The target was a DUF2007 domain-containing protein from Flavobacteriales.

Target sequence: MGLMKIFSGSEILAQALQAKIEAVGVNTIVKNNIQSAKLAGFGTADQAVEVFIQEIDFGKANPVIEEFRMSI

Starting nanobody, numbered sequentially rather than by an antibody scheme: QVQLVETGGGLVQPGGSLKLSCAASGSISSFNSVGWYRQAPGKQRELVATMFSSGNTYSEDSVKGRFTISRDNAKNTVYLQMNSLKPEDTAVYYCNAFSSGFIPKSYWGQGTQVTVSS

Predicted complex (target, then binder):
Amino acid sequence: MGLMKIFSGSEILAQALQAKIEAVGVNTIVKNNIQSAKLAGFGTADQAVEVFIQEIDFGKANPVIEEFRMSI
Amino acid sequence: QVQLVETGGGLVQPGGSLKLSCAASGSISSFNSVGWYRQAPGKQRELVATMFSSGNTYSEDSVKGRFTISRDNAKNTVYLQMNSLKPEDTAVYYCNAFSSGFIPKSYWGQGTQVTVSS
């Protein structure tokens, strides 16, 4: 069982989602690509932060992700 | 924008089999996961089985060994083969596709009824 991406966006939104997911007992991993995106000339880095979870945790995470989407 | 249509539900006796299909209007290989939830009367909707873009699969403990998820990318269709059906499998079965990204989103089908009864 591996990792799956659940979000790509700003650091602030990534941190907010991370907090909600971890509140239901699911560990998260954040990949911050802001510096790489700037070096490659892709404009703003507001979509450069990625959030991952373990695939096995998707059942717990999915309703939290849906609630998060509706709140923003 | 993505439409999911479930078929294959019906009435079946205990011990019987059914094969559910979920046809997607877009490419299923573009989703982070595509799978099946079910909801029995008076209960919360629960994940039954899903297939991730990695090719890994997940199945709930109560269905392991009895239900098998598979897909046909050319037909943009995900299947749930259900064997050794029990009355407690009675539920509406929903197809779900999840896409990550800037606006992470789940897409849901309308559901198909599965009834396991004598």
């Amino acid at each position: 069982m591996g990792l799956m991406k659940i979000f790509s966006g700003s650091e602030i939104l990534a941190q907010a989602l991370q907090a909600k997911i971890e509140a239901v007992g699911v560990n998260t991993i954040v990949k911050n690509n802001i510096q790489s995106a700037k070096l490659a000339g892709f404009g703003t880095a507001d979509q450069a932060v990625e959030v991952f979870i373990q695939e096995i945790d998707f059942g717990k995470a999915n309703p939290v992700i849906e609630e998060f989407r509706m709140s923003i | 924008q993505v439409q999911l249509v479930e078929t294959g539900g019906g009435l079946v006796q205990p011990g019987g089999s059914l094969k559910l299909s979920c046809a997607a209007s877009g490419s299923i290989s573009s989703f982070n996961s595509v799978g099946w939830y079910r909801q029995a009367p008076g209960k919360q909707r629960e994940l039954v089985a899903t297939m991730f873009s990695s090719g890994n699969t997940y199945s709930e403990d109560s269905v392991k060994g009895r239900f098998t998820i598979s897909r046909d990318n050319a037909k943009n269709t995900v299947y749930l083969q259900m064997n050794s059906l029990k009355p407690e499998d009675t539920a509406v079965y929903y197809c779900n596709a999840f896409s990550s990204g800037f606006i992470p989103k789940s897409y849901w089908g309308q559901g198909t009824q599965v009834t396991v009864s004598s």

All structures and binding effects described here were predicted computationally, and none was measured.

The binder was first changed by F52L, T57I and F98A, and the predicted result was a large impairment of binding. Binder F52 in CDR2 had rested against target M4, E55 and F58, and F98 in CDR3 against target M4, I6, F58 and I65, whereas T57 only grazed the target. The mutant could not be placed reliably, plausibly because two rings covering this largely hydrophobic surface had been removed.

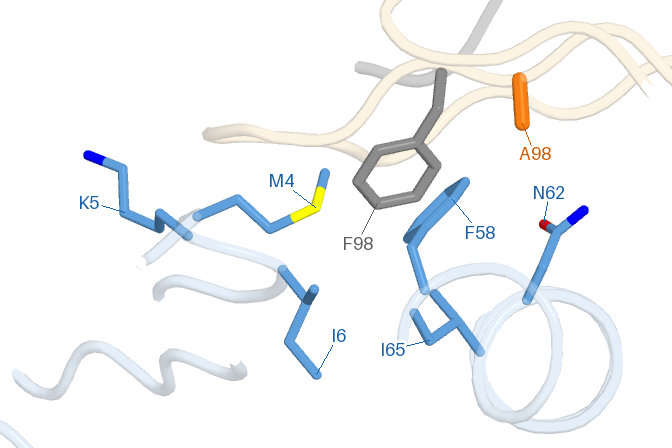
Binder F98A, with the old side chain in gray, the new one in orange, and target residues including M4, I6, F58 and I65 in blue. Only one of the repeated predictions is pictured each time, with dashes for its possible hydrogen bonds; the description keeps to bonds found in a majority of the models.

According to the model, N32G, S33A and F98M together probably lowered affinity. In CDR1, G32 lost the asparagine's hydrogen bond to the target K5 backbone, while A33 settled against target F58. Binder M98 retained only F58 of the ring's former partners, suggesting that a flexible methionine covered the patch less well.

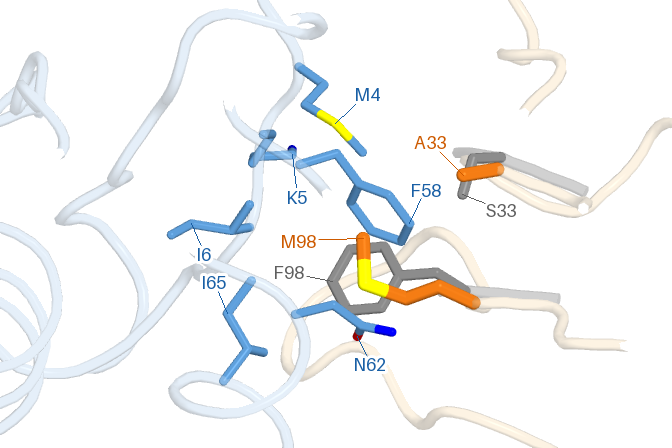
Binder F98M and S33A with target M4, I6, F58 and I65.

Against the current lead, still the starting design, S33R and T57R were predicted to give a much poorer binder. The original residues had only brushed target F58 and M1, respectively. No dependable binding mode emerged, so crowding by the long, charged arginines remained a conjecture.

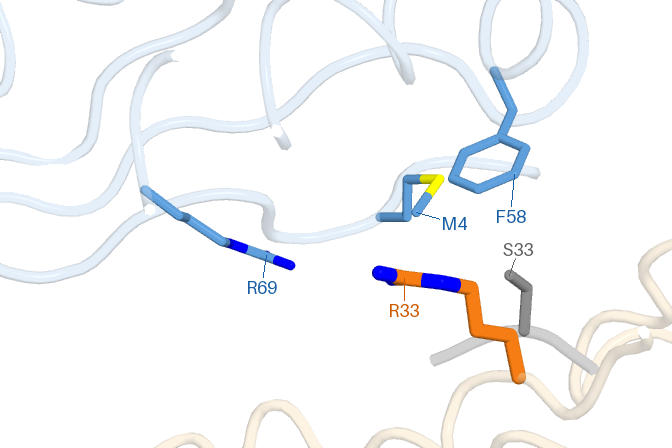
Binder S33R with target M4, F58 and R69.

The CDR3 mutations F102Q and S106H led to impaired binding in the prediction. Binder Q102 preserved the backbone hydrogen bond to target S8 and the packing against Q47, while binder H106 kept the hydrogen bond to target N62 and added packing against F58 and N62. Apart from binder N56 losing its contact with target M1, little explained the decline.

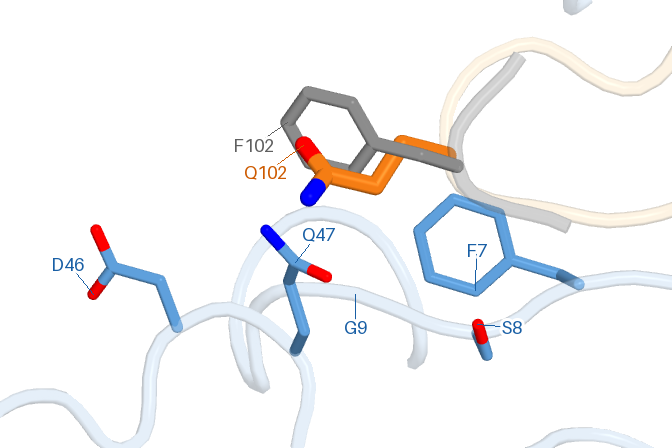
Binder F102Q with target F7, S8 and Q47.

The model indicated that S54Q, T57S and F102I probably lowered affinity sharply. Binder S54 had hydrogen-bonded to target E55, and binder F102 had engaged target S8 and Q47. A longer glutamine or a β-branched isoleucine might have disturbed these contacts, but the modelled complex was too uncertain to tell.

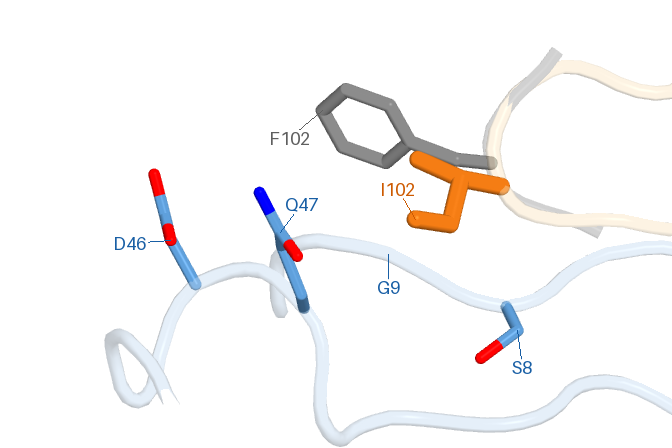
Binder F102I with target S8, G9 and Q47.

Relative to the current lead, N56S and G101V were expected to leave a poorer binder. N56 had packed against target M1 and hydrogen-bonded to E55, both of which the shorter serine scarcely reached. Binder V101 lost the glycine's backbone hydrogen bond with target S8. New hydrogen bonds elsewhere, to target K5 and E66, apparently did not compensate.

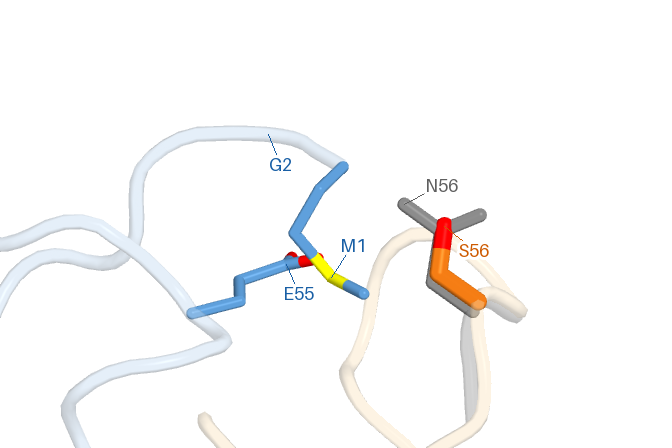
Binder N56S with target M1, G2 and E55.

When the binder received F98R and S106N, a large computed loss of binding followed. S106 had hydrogen-bonded to target N62, which asparagine could in principle also do, whereas arginine brought a charge to the hydrophobic site of binder F98. The arginine was thus the likelier cause, although there was no trustworthy pose to confirm it.

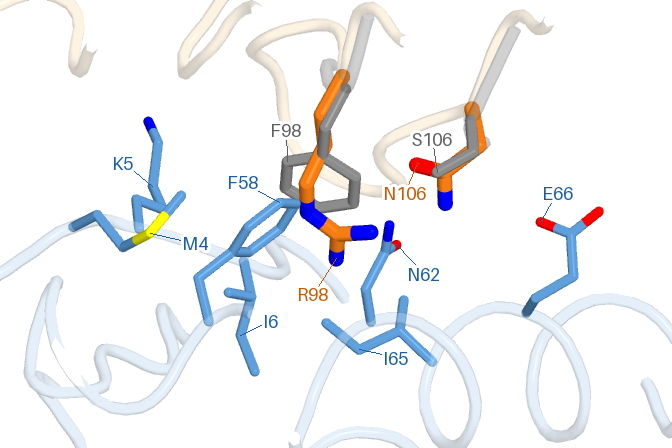
Binder F98R and S106N, laid onto the earlier design's pose, with target M4, I6, F58, N62 and I65.

By the model's estimate, N56T, N96K and F102Y probably reduced affinity greatly. The mutations replaced a hydrogen-bond partner of target E55, put a lysine where binder N96 had lightly touched target F58 and N62, and added a hydroxyl to the ring beside target Q47. Burying the lysine may have been costly, but the mutant's placement was unresolved.

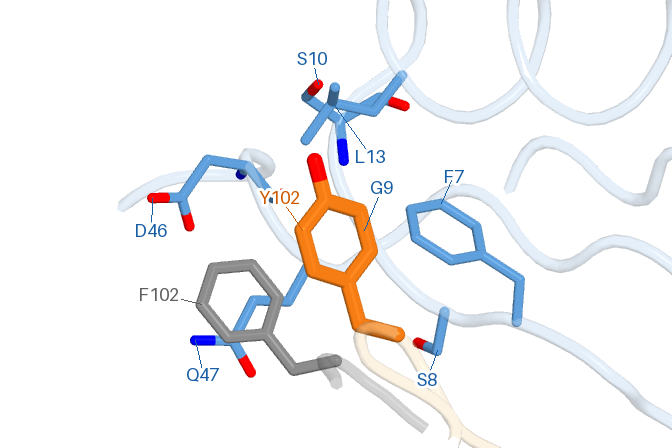
Binder F102Y, laid onto the earlier design's pose, with target S8, L13 and Q47.

Compared with the current lead, N96F and S100A were predicted to make a better binder. F96 packed against target F58, which the asparagine had hardly reached, and A100 retained the serine's packing against target K5 and I6. Binder L47 and Y58 lost contacts with target G59 and M1, respectively. Added aromatic packing was a plausible explanation, though neither mutation was tested alone. Both were carried forward.

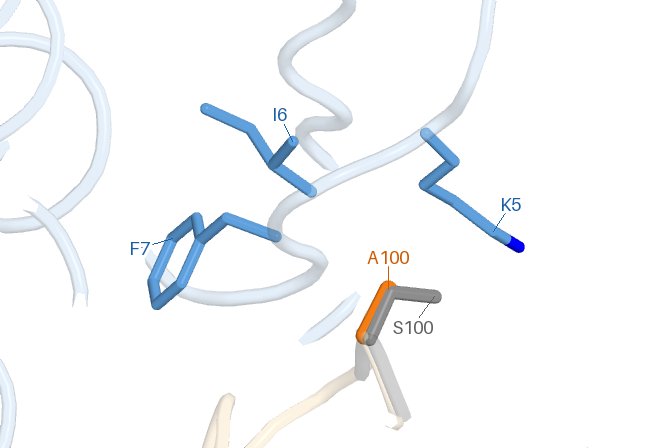
Binder S100A with target K5, I6 and F7.

The new lead was changed by S106N alone, and predicted binding was enhanced. Like serine, the asparagine hydrogen-bonded to target N62, and elsewhere binder T50 gained contact with target F58. The longer amide may have suited this polar part of the helix better, although its own contacts did not show why. The mutation was retained.

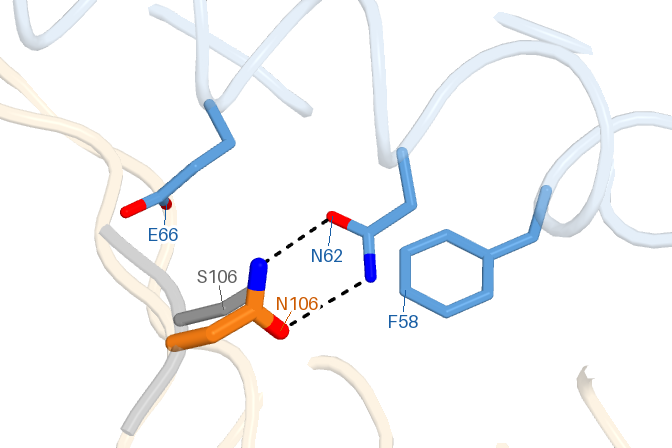
Binder S106N with target F58, N62 and E66.

In the model, N56L probably caused a steep fall in affinity. Leucine could not reproduce the asparagine's hydrogen bond to target E55 and only skimmed G2 and E55, while binder positions 52 and 56 both lost their packing against target M1. Since the two side chains are similar in size, the result pointed to a need for the polar amide.

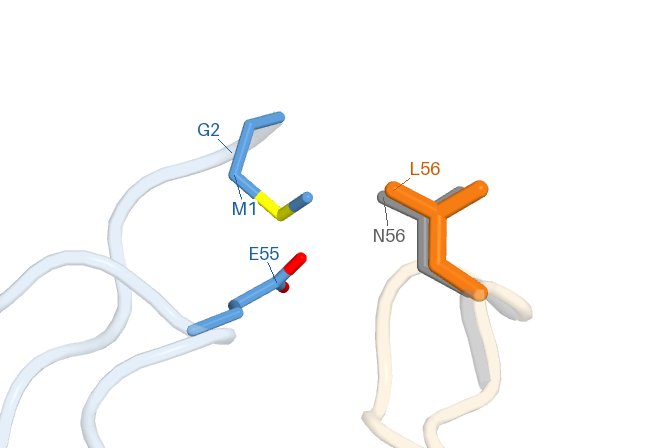
Binder N56L with target M1, G2 and E55.

Against the current lead, I103G was predicted to leave binding essentially unchanged. The isoleucine's packing against target R69 gave way to a backbone hydrogen bond with the same residue. Meanwhile, binder F102 lost contact with target Q47, and binder K105 approached the like charge of R69. These effects may have cancelled, and the mutant was not adopted.

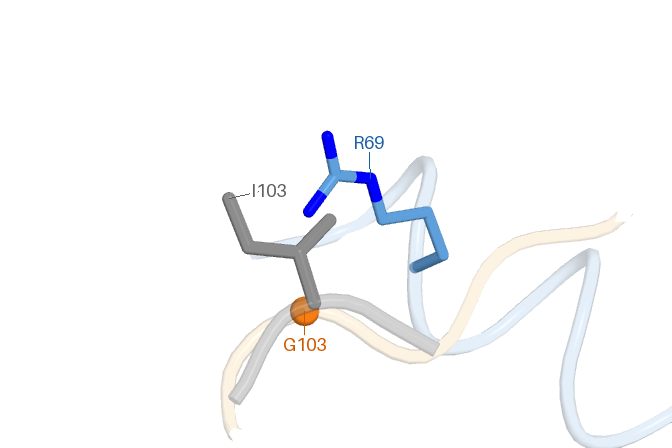
Binder I103G with target R69.

Combining Y58H, G101D and I103G brought a predicted enhancement of binding. Binder H58 packed against target I56 as the tyrosine had, and G103 gave up most contact with target R69. Binder D101 exchanged the glycine's backbone hydrogen bond to target S8 for a salt bridge with target K5. Binder F102 also lost its bond to S8, but A100 took up that backbone pairing and packed against target F7. Charge pairing and a rearranged loop probably helped, though the contributions could not be separated. This mutant became the current lead.

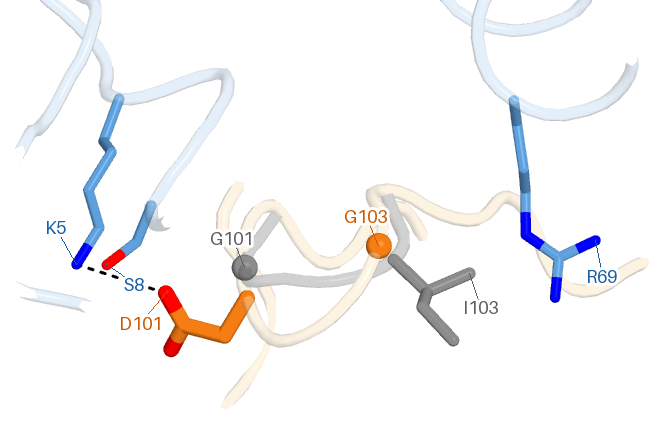
Binder G101D and I103G with target K5, S8 and R69.

The model suggested that T50I, F102L and G103I probably lowered affinity substantially. Binder I50 and L102 still met target F58 and Q47, respectively, and I103 regained packing against target R69. However, binder S33 lost contact with target F58, and A100 lost both target F7 and the backbone bond to S8. The bulkier residues at 50 and 103 may have prevented close seating.

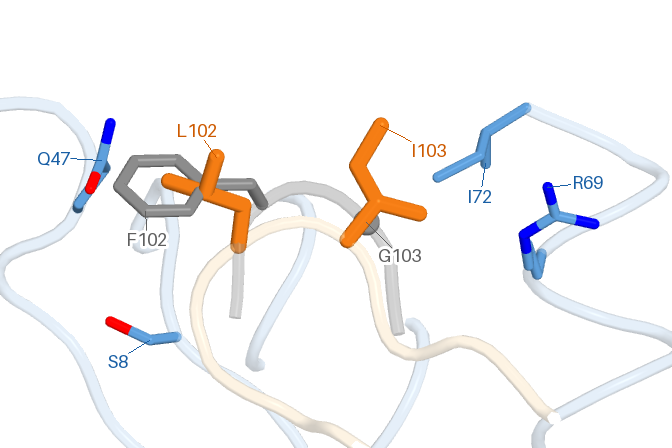
Binder F102L and G103I with target S8, Q47 and R69.

Set against the current lead, N32L, F52V and T57I were predicted to yield a far weaker binder. N32 and T57 had made only marginal contact, whereas F52 had spanned target M1, M4, E55 and F58. Loss of that ring was the most plausible cause, but no convincing complex was obtained.

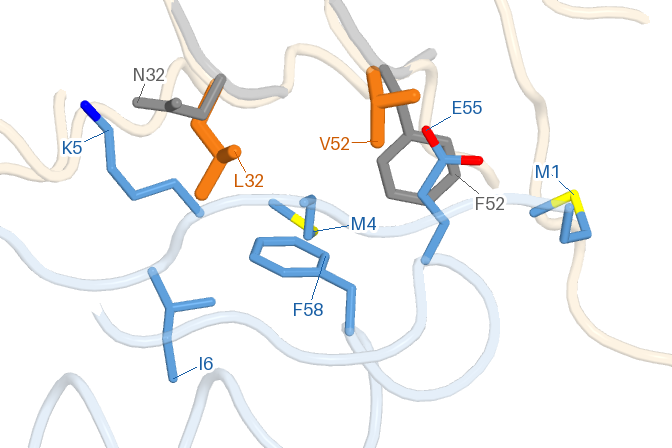
Binder F52V and N32L, laid onto the earlier design's pose, with target M1, M4, K5, E55 and F58.

The binder was changed by F52L alone, and computed binding was severely impaired. Leucine retained target M4 and E55 but no longer reached M1 or F58. Binder N106 also lost packing against target E66, although F102 recovered its backbone bond to target S8. Hydrophobicity alone thus appeared insufficient at position 52, where the breadth of the ring seemed to matter.

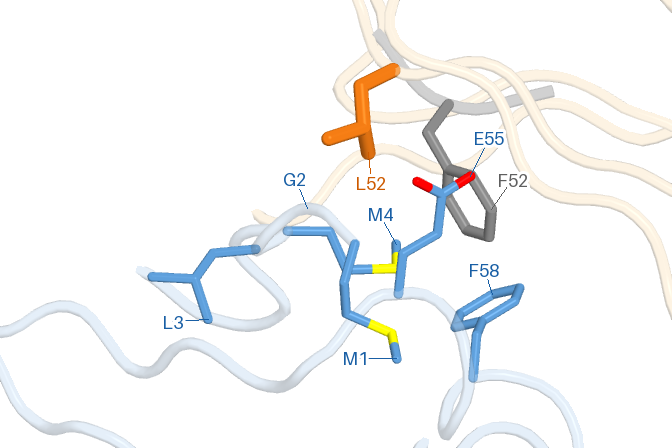
Binder F52L with target M1, M4, E55 and F58.

As modelled, N32S, S33N and N106D probably weakened affinity greatly. Binder S32 gained a hydrogen bond to the target K5 backbone, and N33 stayed against target F58. In the current lead, N106 had hydrogen-bonded to both target N62 and E66. Aspartate lost these bonds and placed its negative charge near E66, a likely penalty despite a new salt bridge with target R69.

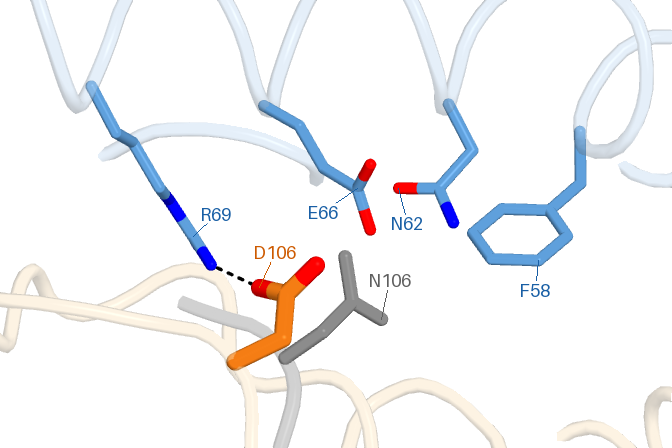
Binder N106D with target N62, E66 and R69.

Relative to the current lead, N56R, T57Q and F98L were expected to leave a much poorer binder. R56 replaced a hydrogen bond to target E55 with a salt bridge, and Q57 made no stable contact. Binder L98 kept target I6 and I65 but lost M4 and F58, while binder D101 lost its salt bridge with target K5. These losses may have outweighed the gains, which included new backbone bonds to target S8.

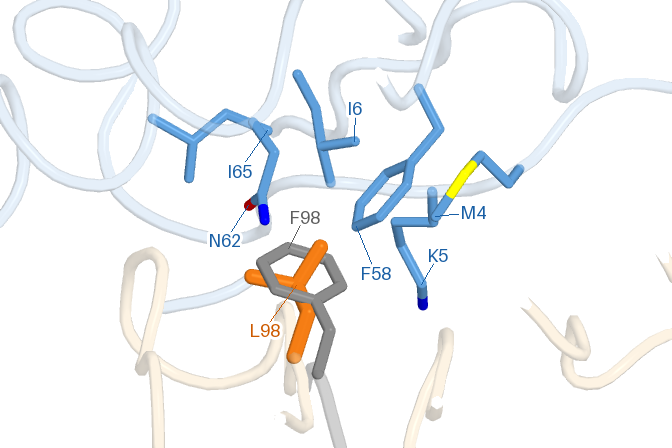
Binder F98L with target M4, I6, F58 and I65.

The best design overall carried Y58H, N96F, S100A, G101D, I103G and S106N. It was predicted to bind far better than the starting nanobody, and its interface was modelled with confidence.

Final sequence: QVQLVETGGGLVQPGGSLKLSCAASGSISSFNSVGWYRQAPGKQRELVATMFSSGNTHSEDSVKGRFTISRDNAKNTVYLQMNSLKPEDTAVYYCFAFSADFGPKNYWGQGTQVTVSS

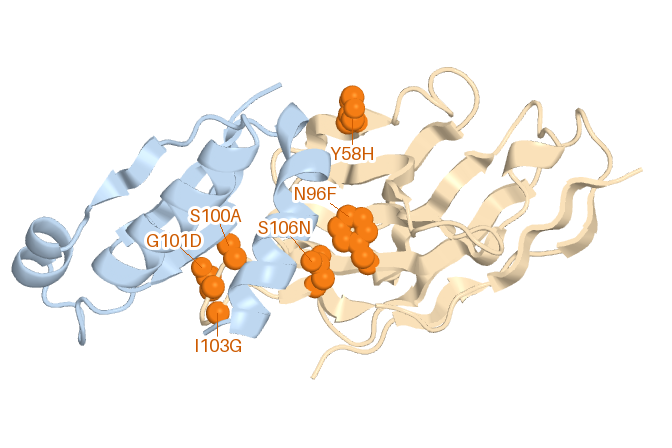
The whole final complex, with the target in pale blue, the binder in pale orange and the side chains that differ from the start as orange spheres.

Taken together, the predictions favored aromatic coverage of the hydrophobic surface formed by target M4, I6, F58 and I65, supplied by phenylalanines at binder positions 52, 96 and 98. The evidence was firmest for F52, since the other two positions were only changed in combination. Around this core, single mutations supported neutral amides at binder N56, facing target E55, and N106, facing target N62 and E66, while binder S54 and Y37 added hydrogen bonds to E55 and N62, respectively. In CDR3, the favored combination placed small residues at 100 and 103 and an aspartate at 101, with backbone pairing to target S8 and a salt bridge to target K5.

The predictions disfavored aliphatic replacement of binder F52 and a leucine at 56. Less directly, they argued against non-aromatic residues at 98, long cationic side chains at 33 or 96 beside target F58, and an acid at 106 next to target E66. A new salt bridge was no assurance of better predicted binding when established packing or hydrogen bonds were lost along with it.